User: The target is a pentatricopeptide repeat-containing protein from Liliopsida: MGRRWVAVGLVGEGRRVWEGMGRRGVKKGVEHYTCMVDLLGRRGHVEEAEALIVEGMVMEEGVEPDEAMWAALLGACRVHGRVDVAERVAQRIYG

The starting design is a 72-residue minibinder: MEVKKFKTEIDGLNFVIEKFEEGDNVKAFAFVYFKGEPRPIEPQVPKDEVEGLSDDEIVKEIAEFVISQLEN

Folding the sequences together gives this model.
Amino acid sequence: MGRRWVAVGLVGEGRRVWEGMGRRGVKKGVEHYTCMVDLLGRRGHVEEAEALIVEGMVMEEGVEPDEAMWAALLGACRVHGRVDVAERVAQRIYG
Amino acid sequence: MEVKKFKTEIDGLNFVIEKFEEGDNVKAFAFVYFKGEPRPIEPQVPKDEVEGLSDDEIVKEIAEFVISQLEN
Repeated sequence: MGRRWVAVGLVGEGRRVWEGMGRRGVKKGVEHYTCMVDLLGRRGHVEEAEALIVEGMVMEEGVEPDEAMWAALLGACRVHGRVDVAERVAQRIYG
Repeated sequence: MEVKKFKTEIDGLNFVIEKFEEGDNVKAFAFVYFKGEPRPIEPQVPKDEVEGLSDDEIVKEIAEFVISQLEN
């Protein structure tokens, strides 16, 4: 209350926060990936969200995404009319 | 640089906070869902402002600050 906290950058700018975490070597967990996939999906950036899961979560961290995360990505693809991305993602999960 | 992870609940909101020190500041990456949307934010404060506080006390202040920013 009497202390002078400030925010660096705009509130809700997830990419800035994500990149800052990377620069400082903060280990990213499921919570961070879930947040970013959600943000990207809501904004229609479904290819970025897919890459975050595949390249970041699976390849870099060795963490297996759960069905809920894949369903969130597929749901975002449906909302934003990205059938091409949805088919690719479904092939990866089921094919 | 050493980063500490905290999970806390304040005012019905669940926070994930990565707290660290950099230069003369205490800094954090804070994650919370507000009105159904994720709201990442990077709070910071000079170290001397929080001198003598425990990690739990600092984390509570971070969460309270974030709440004040979400209402804007």

Where do they meet?

Reply: The binder's sheet lies across the target's helices, with Phe29, Phe31, Pro38 and Pro40 covering a hydrophobic patch that includes target Val17, Met21, Cys35 and Leu39. Target Arg16, Arg24, Glu31 and Arg42 border it. Binder strand 5 and helix 1 meet the target's N-terminal stretch around Trp5. All structures and binding effects here are computed, not measured.

User: Is binding lost with E42F?

Reply: Yes, predicted binding declines. Binder Glu42, in a loop, makes a backbone hydrogen bond with target Val8 and rests against Val17. Phenylalanine puts a bulky, uncharged ring there, and the variant has no reliable placement on the target.

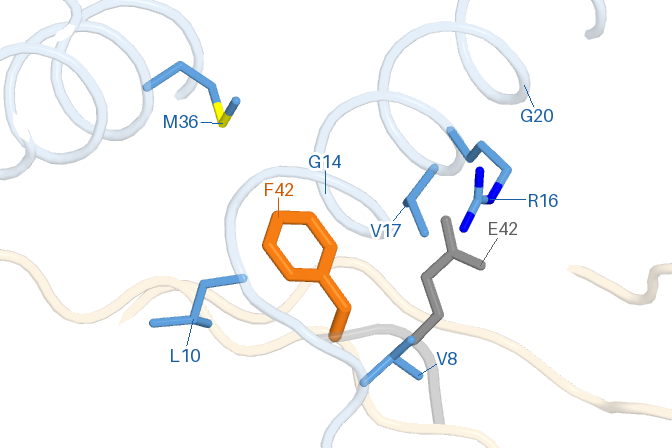
E42F near target Val8, Arg16 and Val17, with the old side chain gray, the new one orange and target residues blue. Each close-up shows one of several predicted models, with close polar atoms joined by dashes; the text follows the consensus of the predictions, so the two can differ.

User: Is E18V+E42Q expected to raise or reduce affinity?

Reply: It is expected to reduce it. Binder Glu18, on strand 2, touches target Val26 and hydrogen-bonds to His32, a bond valine's side chain cannot make. Glutamine removes the charge at binder position 42. The modelled complex is uncertain, and either change could be responsible.

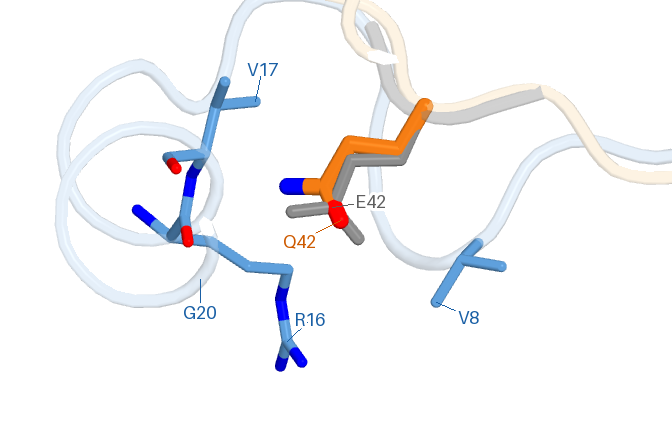
E42Q overlaid on the earlier pose, near target Val8, Arg16 and Val17.

User: Does I41P+E42Q strengthen the binder's hold?

Reply: No, modelled binding gets weaker. Binder Ile41, on strand 4, lies against target Ala7 and Val11. Proline may distort that strand while its neighbour loses its charge, but no dependable structure confirms this.

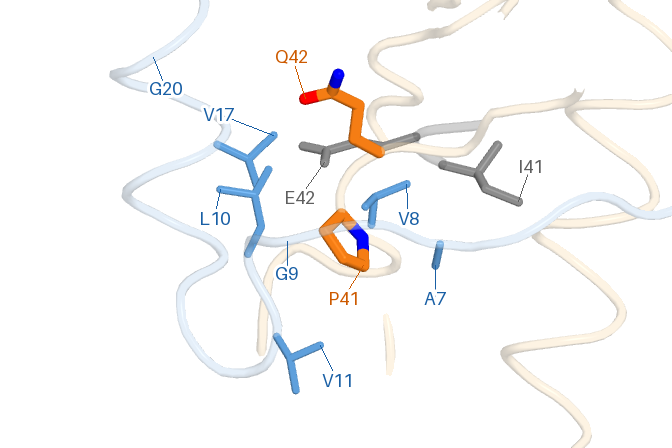
I41P+E42Q with target Ala7, Val8, Val11 and Val17.

User: Predict the effect of E37D+E42K on complex formation.

Reply: It is predicted to be disfavoured. Binder Glu37, on strand 4, only grazes target Arg42 before being shortened. Lysine at binder position 42 might be repelled by target Arg16, though the variant's contacts are unresolved.

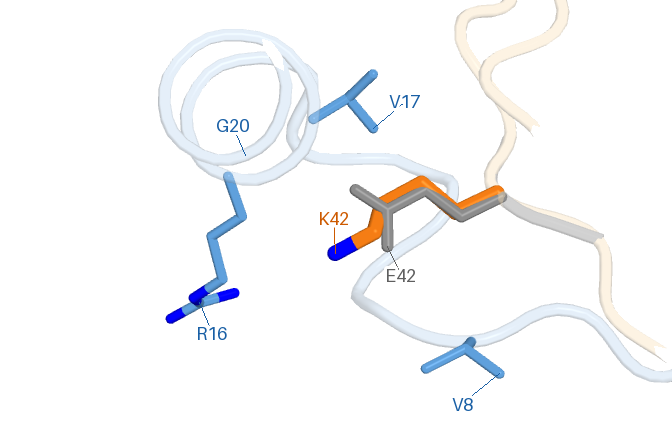
E42K with target Val8, Arg16 and Val17.

User: What's E42D likely to do to binding?

Reply: Enhance it, by the predictions, so this becomes the working design. Binder Asp42 keeps the backbone bond to target Val8 and the contact with Val17. It adds packing against Val8, a hydrogen bond to the Gly9 backbone and a salt bridge with Arg16, suggesting that the shorter acid fits more snugly. Elsewhere, binder Arg39 reaches target Val11 and binder Glu49 pairs with target Arg4, while binder Glu22 loses its bridge to target Arg24.

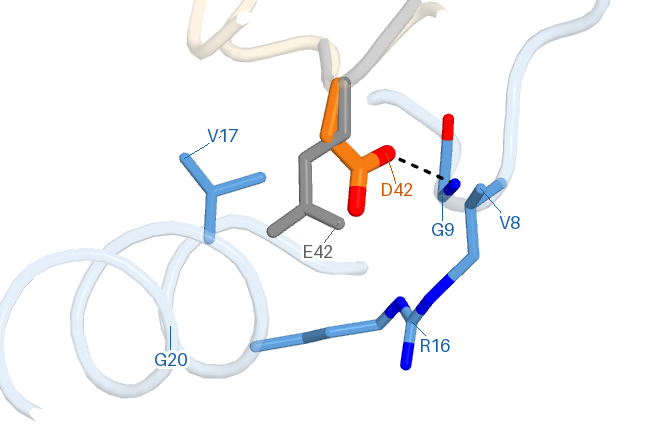
E42D with target Val8, Gly9, Arg16 and Val17.

User: Is binding lost with K5E+E21D?

Reply: No, a gain is predicted, and both changes are kept. On strand 1, binder position 5 trades a salt bridge with target Glu31 for a glancing touch on His32. On strand 2, position 21 loses faint contact with target Arg24. Neither explains the gain, though it may help that binder Glu22 regains target Arg24 and binder Val16 reaches target His32.

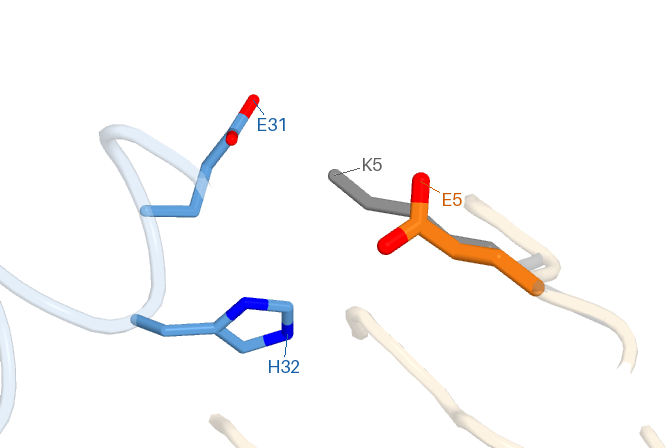
K5E with target Glu31 and His32.

User: Should V45L+V50I enhance or reduce affinity?

Reply: It is expected to reduce it greatly. Binder Val45, on strand 5, sits against target Arg4 and Trp5, whereas leucine meets Arg3. Binder loop position 50 loses its light touch on target Arg3 and Trp5. The larger side chains may displace strand 4, since binder Pro40 loses its backbone bond to target Gly12 and binder Ile41 leaves target Ala7.

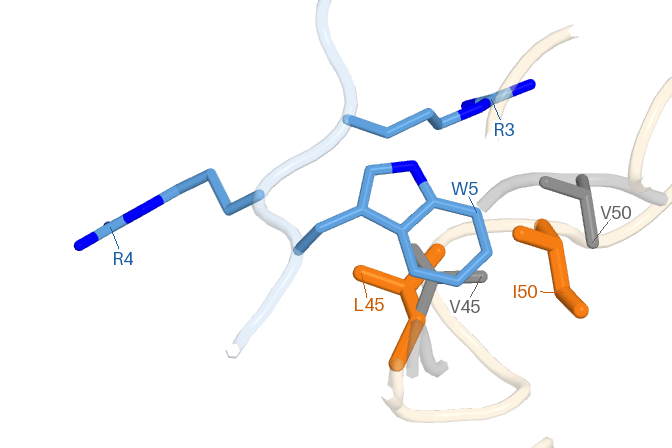
V45L+V50I with target Arg3, Arg4 and Trp5.

User: Does E37K+I62D tighten the hold?

Reply: No, predicted binding is far weaker, with no clear docking position. Binder Ile62, in helix 1, contacts target Trp5, and aspartate is a poor partner for that ring. Binder Lys37 also brings positive charge near target Arg42. Either could hurt.

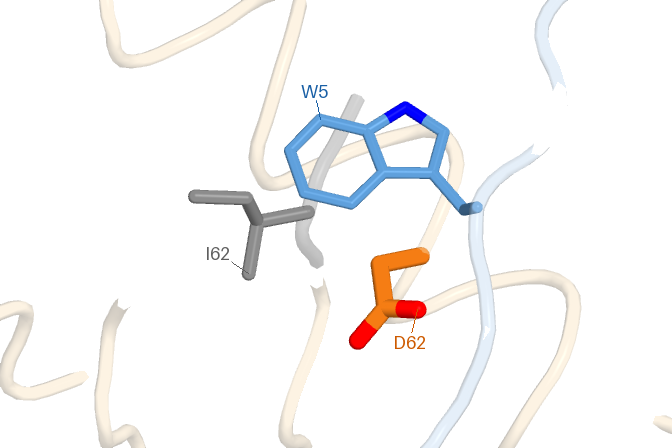
I62D overlaid on the earlier pose, beside target Trp5.

User: What is the prediction for R39Q+D42E?

Reply: Complex formation is predicted to be disfavoured. Binder Arg39, on strand 4, leans on target Val11, which glutamine only brushes. Binder Glu42 keeps the backbone bond to target Val8 and the Arg16 salt bridge but loses the packing against Val8. Looser contact at either position may be the cost.

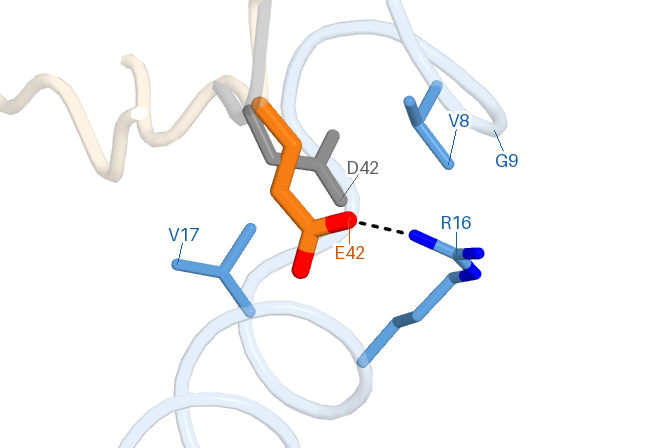
D42E with target Val8, Gly9, Arg16 and Val17.

User: What's F20L+I41F likely to do?

Reply: Diminish predicted binding sharply. Binder Phe20, on strand 2, lies against target Arg24, and leucine lacks the flat face that suits arginine. Phenylalanine at binder position 41 may crowd target Ala7 and Val11. This round yields no trustworthy structure and cannot separate the two.

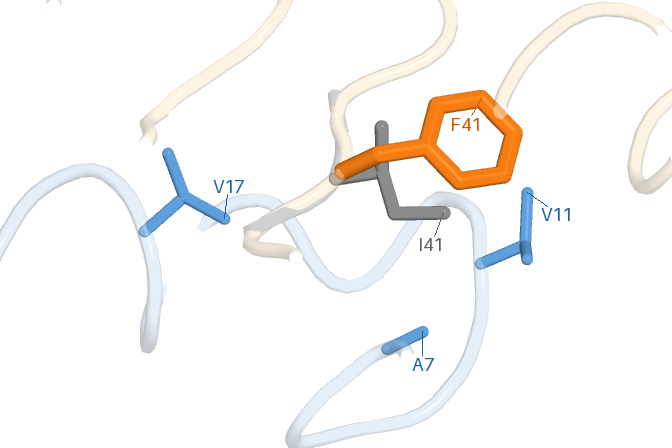
I41F overlaid on the earlier pose, near target Ala7, Val11 and Val17.

User: Is binding lost with Q44M?

Reply: Yes, computed binding declines steeply. Binder Gln44, on strand 5, pairs its backbone with target Val6 and touches Val8. Methionine could in principle do both, yet the variant cannot be placed reliably, so the contacts leave the loss unexplained.

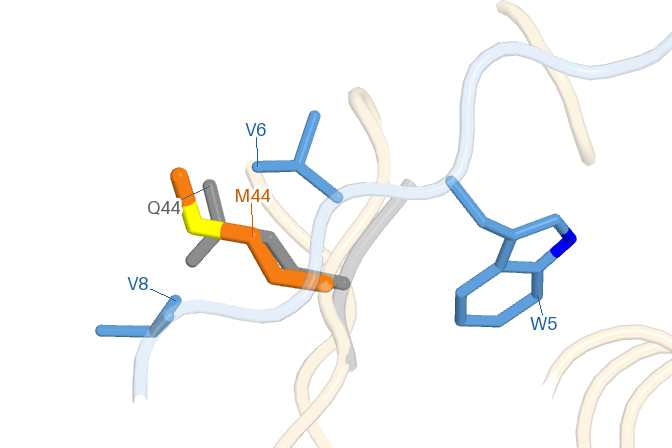
Q44M with target Trp5, Val6 and Val8.

User: Is K7E expected to enhance or reduce affinity?

Reply: A large reduction is expected. Binder Lys7, on strand 1, forms a salt bridge with target Glu31. The new arrangement is uncertain, but glutamate probably turns attraction into repulsion, especially with binder Glu5 already nearby.

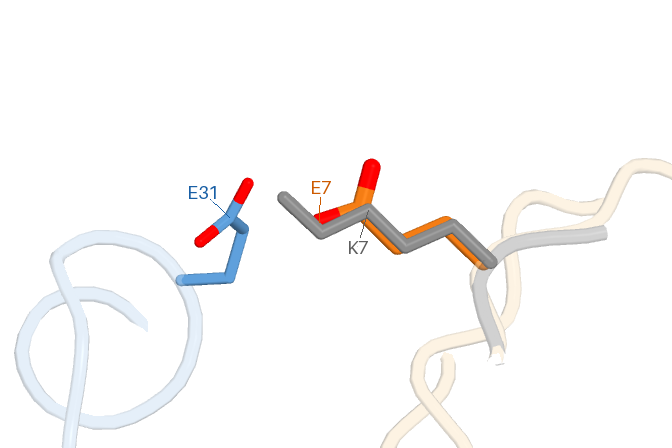
K7E overlaid on the earlier pose, beside target Glu31.

User: Does E49W+F65I strengthen binding?

Reply: No, it is predicted to get much weaker, with no settled binding mode. Binder Glu49, in a loop, has a backbone hydrogen bond to target Arg3 and a salt bridge with Arg4. Binder Phe65, in helix 1, covers target Trp5, Val6 and Ala7. Losing either the charge or the broad ring could matter.

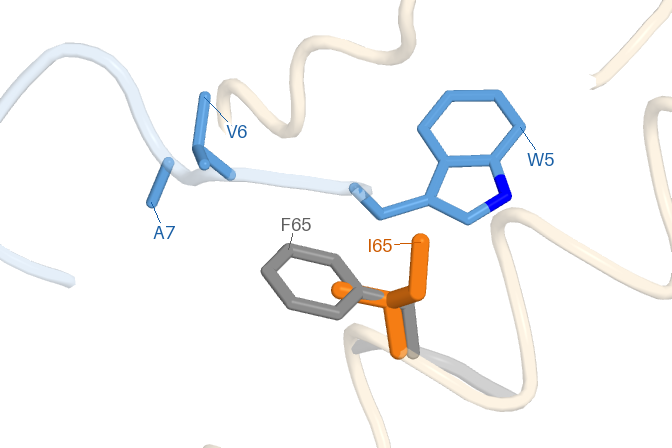
F65I overlaid on the earlier pose, near target Trp5, Val6 and Ala7.

User: Predict how Q44L affects complex formation.

Reply: It is predicted to be strongly disfavoured, and no convincing arrangement replaces binder Gln44's contacts with target Val6 and Val8. Leucine and methionine are both nonpolar, which suggests that the amide matters, although the hydrogen bond seen here uses only backbone atoms.

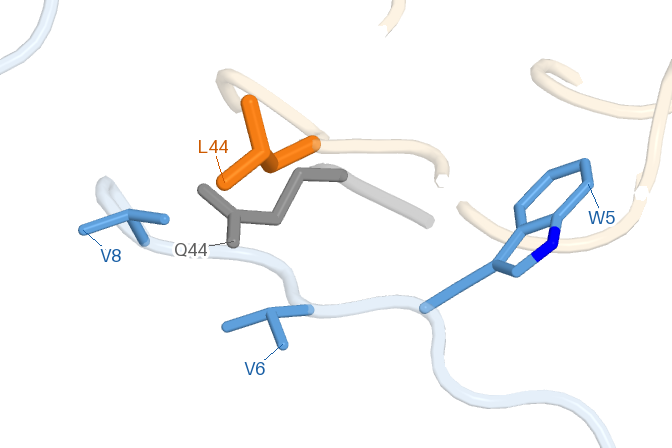
Q44L with target Trp5, Val6 and Val8.

User: What's M1P+Q69E likely to do?

Reply: Enhance predicted binding, and both join the working design. In the binder's terminal loop, Met1 has no stable partner by now, whereas Pro1 makes a backbone hydrogen bond to target Arg24. In helix 1, position 69 shifts its faint contact from target Val11 to Ala7. Some contacts disappear, including binder Glu61's hydrogen bond to target Trp5, and neither change can be credited alone.

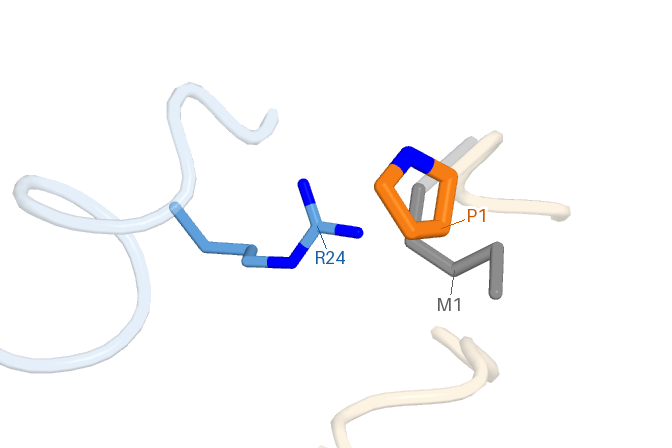
M1P with target Arg24.

User: Is binding lost with V16L+D42E?

Reply: Yes, modelled binding declines. Binder Val16, on strand 2, touches target Glu31 and His32, while leucine keeps only His32. Binder Glu42 retains the bridge to target Arg16 but loses the Gly9 hydrogen bond and Val8 packing. That fits a preference for aspartate, though leucine may contribute.

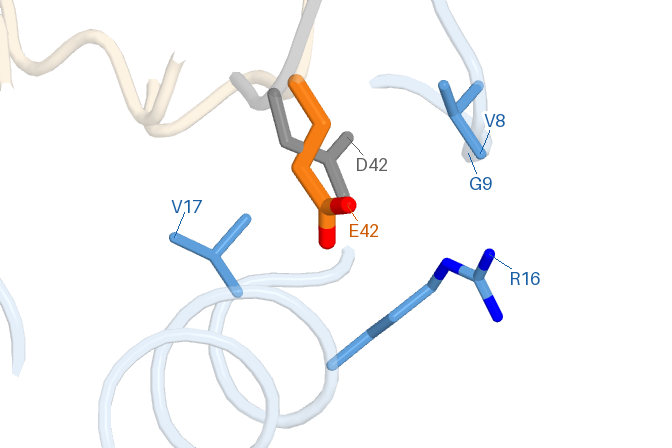
D42E with target Val8, Gly9, Arg16 and Val17.

User: Should E18S+K27G raise or lower affinity?

Reply: It is expected to raise it, and both are carried forward. Binder Ser18 gives up glutamate's hydrogen bond to target His32 and only skims Val26. Binder position 27, on strand 3, has no lasting contact before or after. The binder shifts: its Arg39 reaches target Leu10, its Asp42 leaves target Val8, its Pro43 leaves target Trp5, and its Glu5 nears the like-charged target Glu31. Smaller side chains may let the sheet settle differently, but the contacts do not clearly explain the gain.

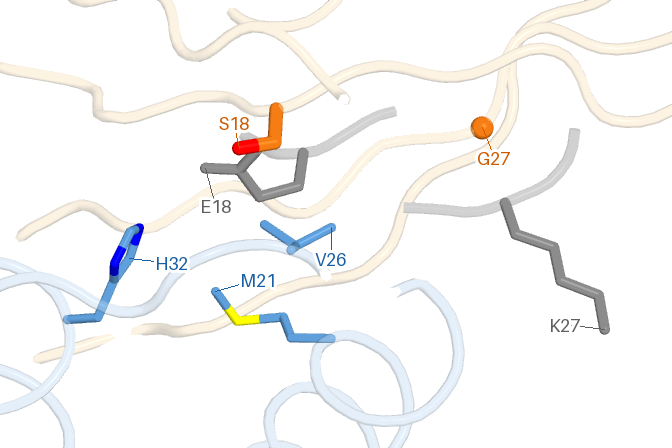
E18S+K27G with target Met21, Val26 and His32.

User: Does F31H+D42N strengthen the hold?

Reply: No, predicted binding gets far weaker. Binder Phe31, on strand 3, nestles among target Val17, Trp18, Met21, His32 and Cys35, a mostly nonpolar setting less suited to histidine. Binder Asn42 lacks the charge to pair with target Arg16. Both are plausible causes, though the variant's position is unclear.

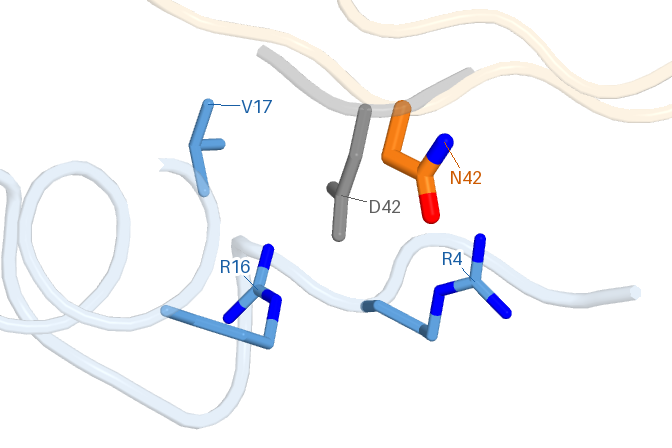
D42N overlaid on the earlier pose, near target Arg4, Arg16 and Val17.

User: Predict the outcome of F20D.

Reply: Complex formation is predicted to be heavily disfavoured. Binder Phe20 rests on target Arg24, and although aspartate might seem a natural partner for arginine, no credible complex emerges. The ring's packing, or its support of the strand, probably matters more than an opposite charge.

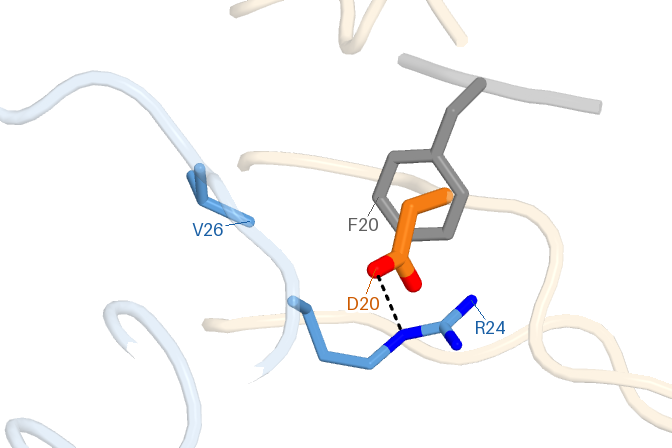
F20D with target Arg24 and Val26.

User: Which design comes out best?

Reply: The one carrying E42D, K5E+E21D, M1P+Q69E and E18S+K27G. It is predicted to bind far better than the start, with a confidently modelled interface: PEVKEFKTEIDGLNFVISKFDEGDNVGAFAFVYFKGEPRPIDPQVPKDEVEGLSDDEIVKEIAEFVISELEN

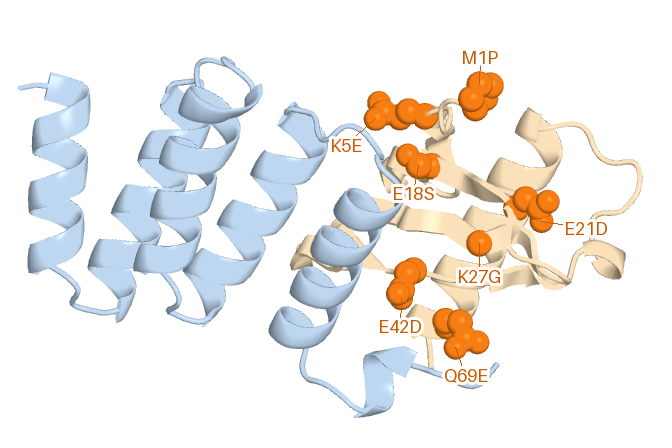
The final complex, with the target pale blue, the binder pale orange and side chains that differ from the start as orange spheres.

User: What does this target want from a binder?

Reply: The predictions favor a nonpolar centre, with binder Phe29 and Phe31 over target Val17 and Met21, and binder Pro38 and Pro40 against target Leu39. That rests mainly on contacts, since none of these is changed alone. Single changes support an aromatic ring at binder position 20 against target Arg24, a positive Lys7 facing target Glu31, and a short acid, Asp42, by target Arg16. Around the rim, binder Glu22, Glu37, Arg39 and Glu69 pair with target Arg24, Arg42, Glu13 and Arg3 respectively, and binder Tyr33 hydrogen-bonds to target Asp38.

On the binder, the predictions disfavor acids at 7 and 20, phenylalanine or the longer glutamate at 42, and methionine or leucine at 44. Paired changes also suggest caution with extra bulk at 41 and 45 or polarity at 31 and 62, while small residues at 18 and 27 are favored together.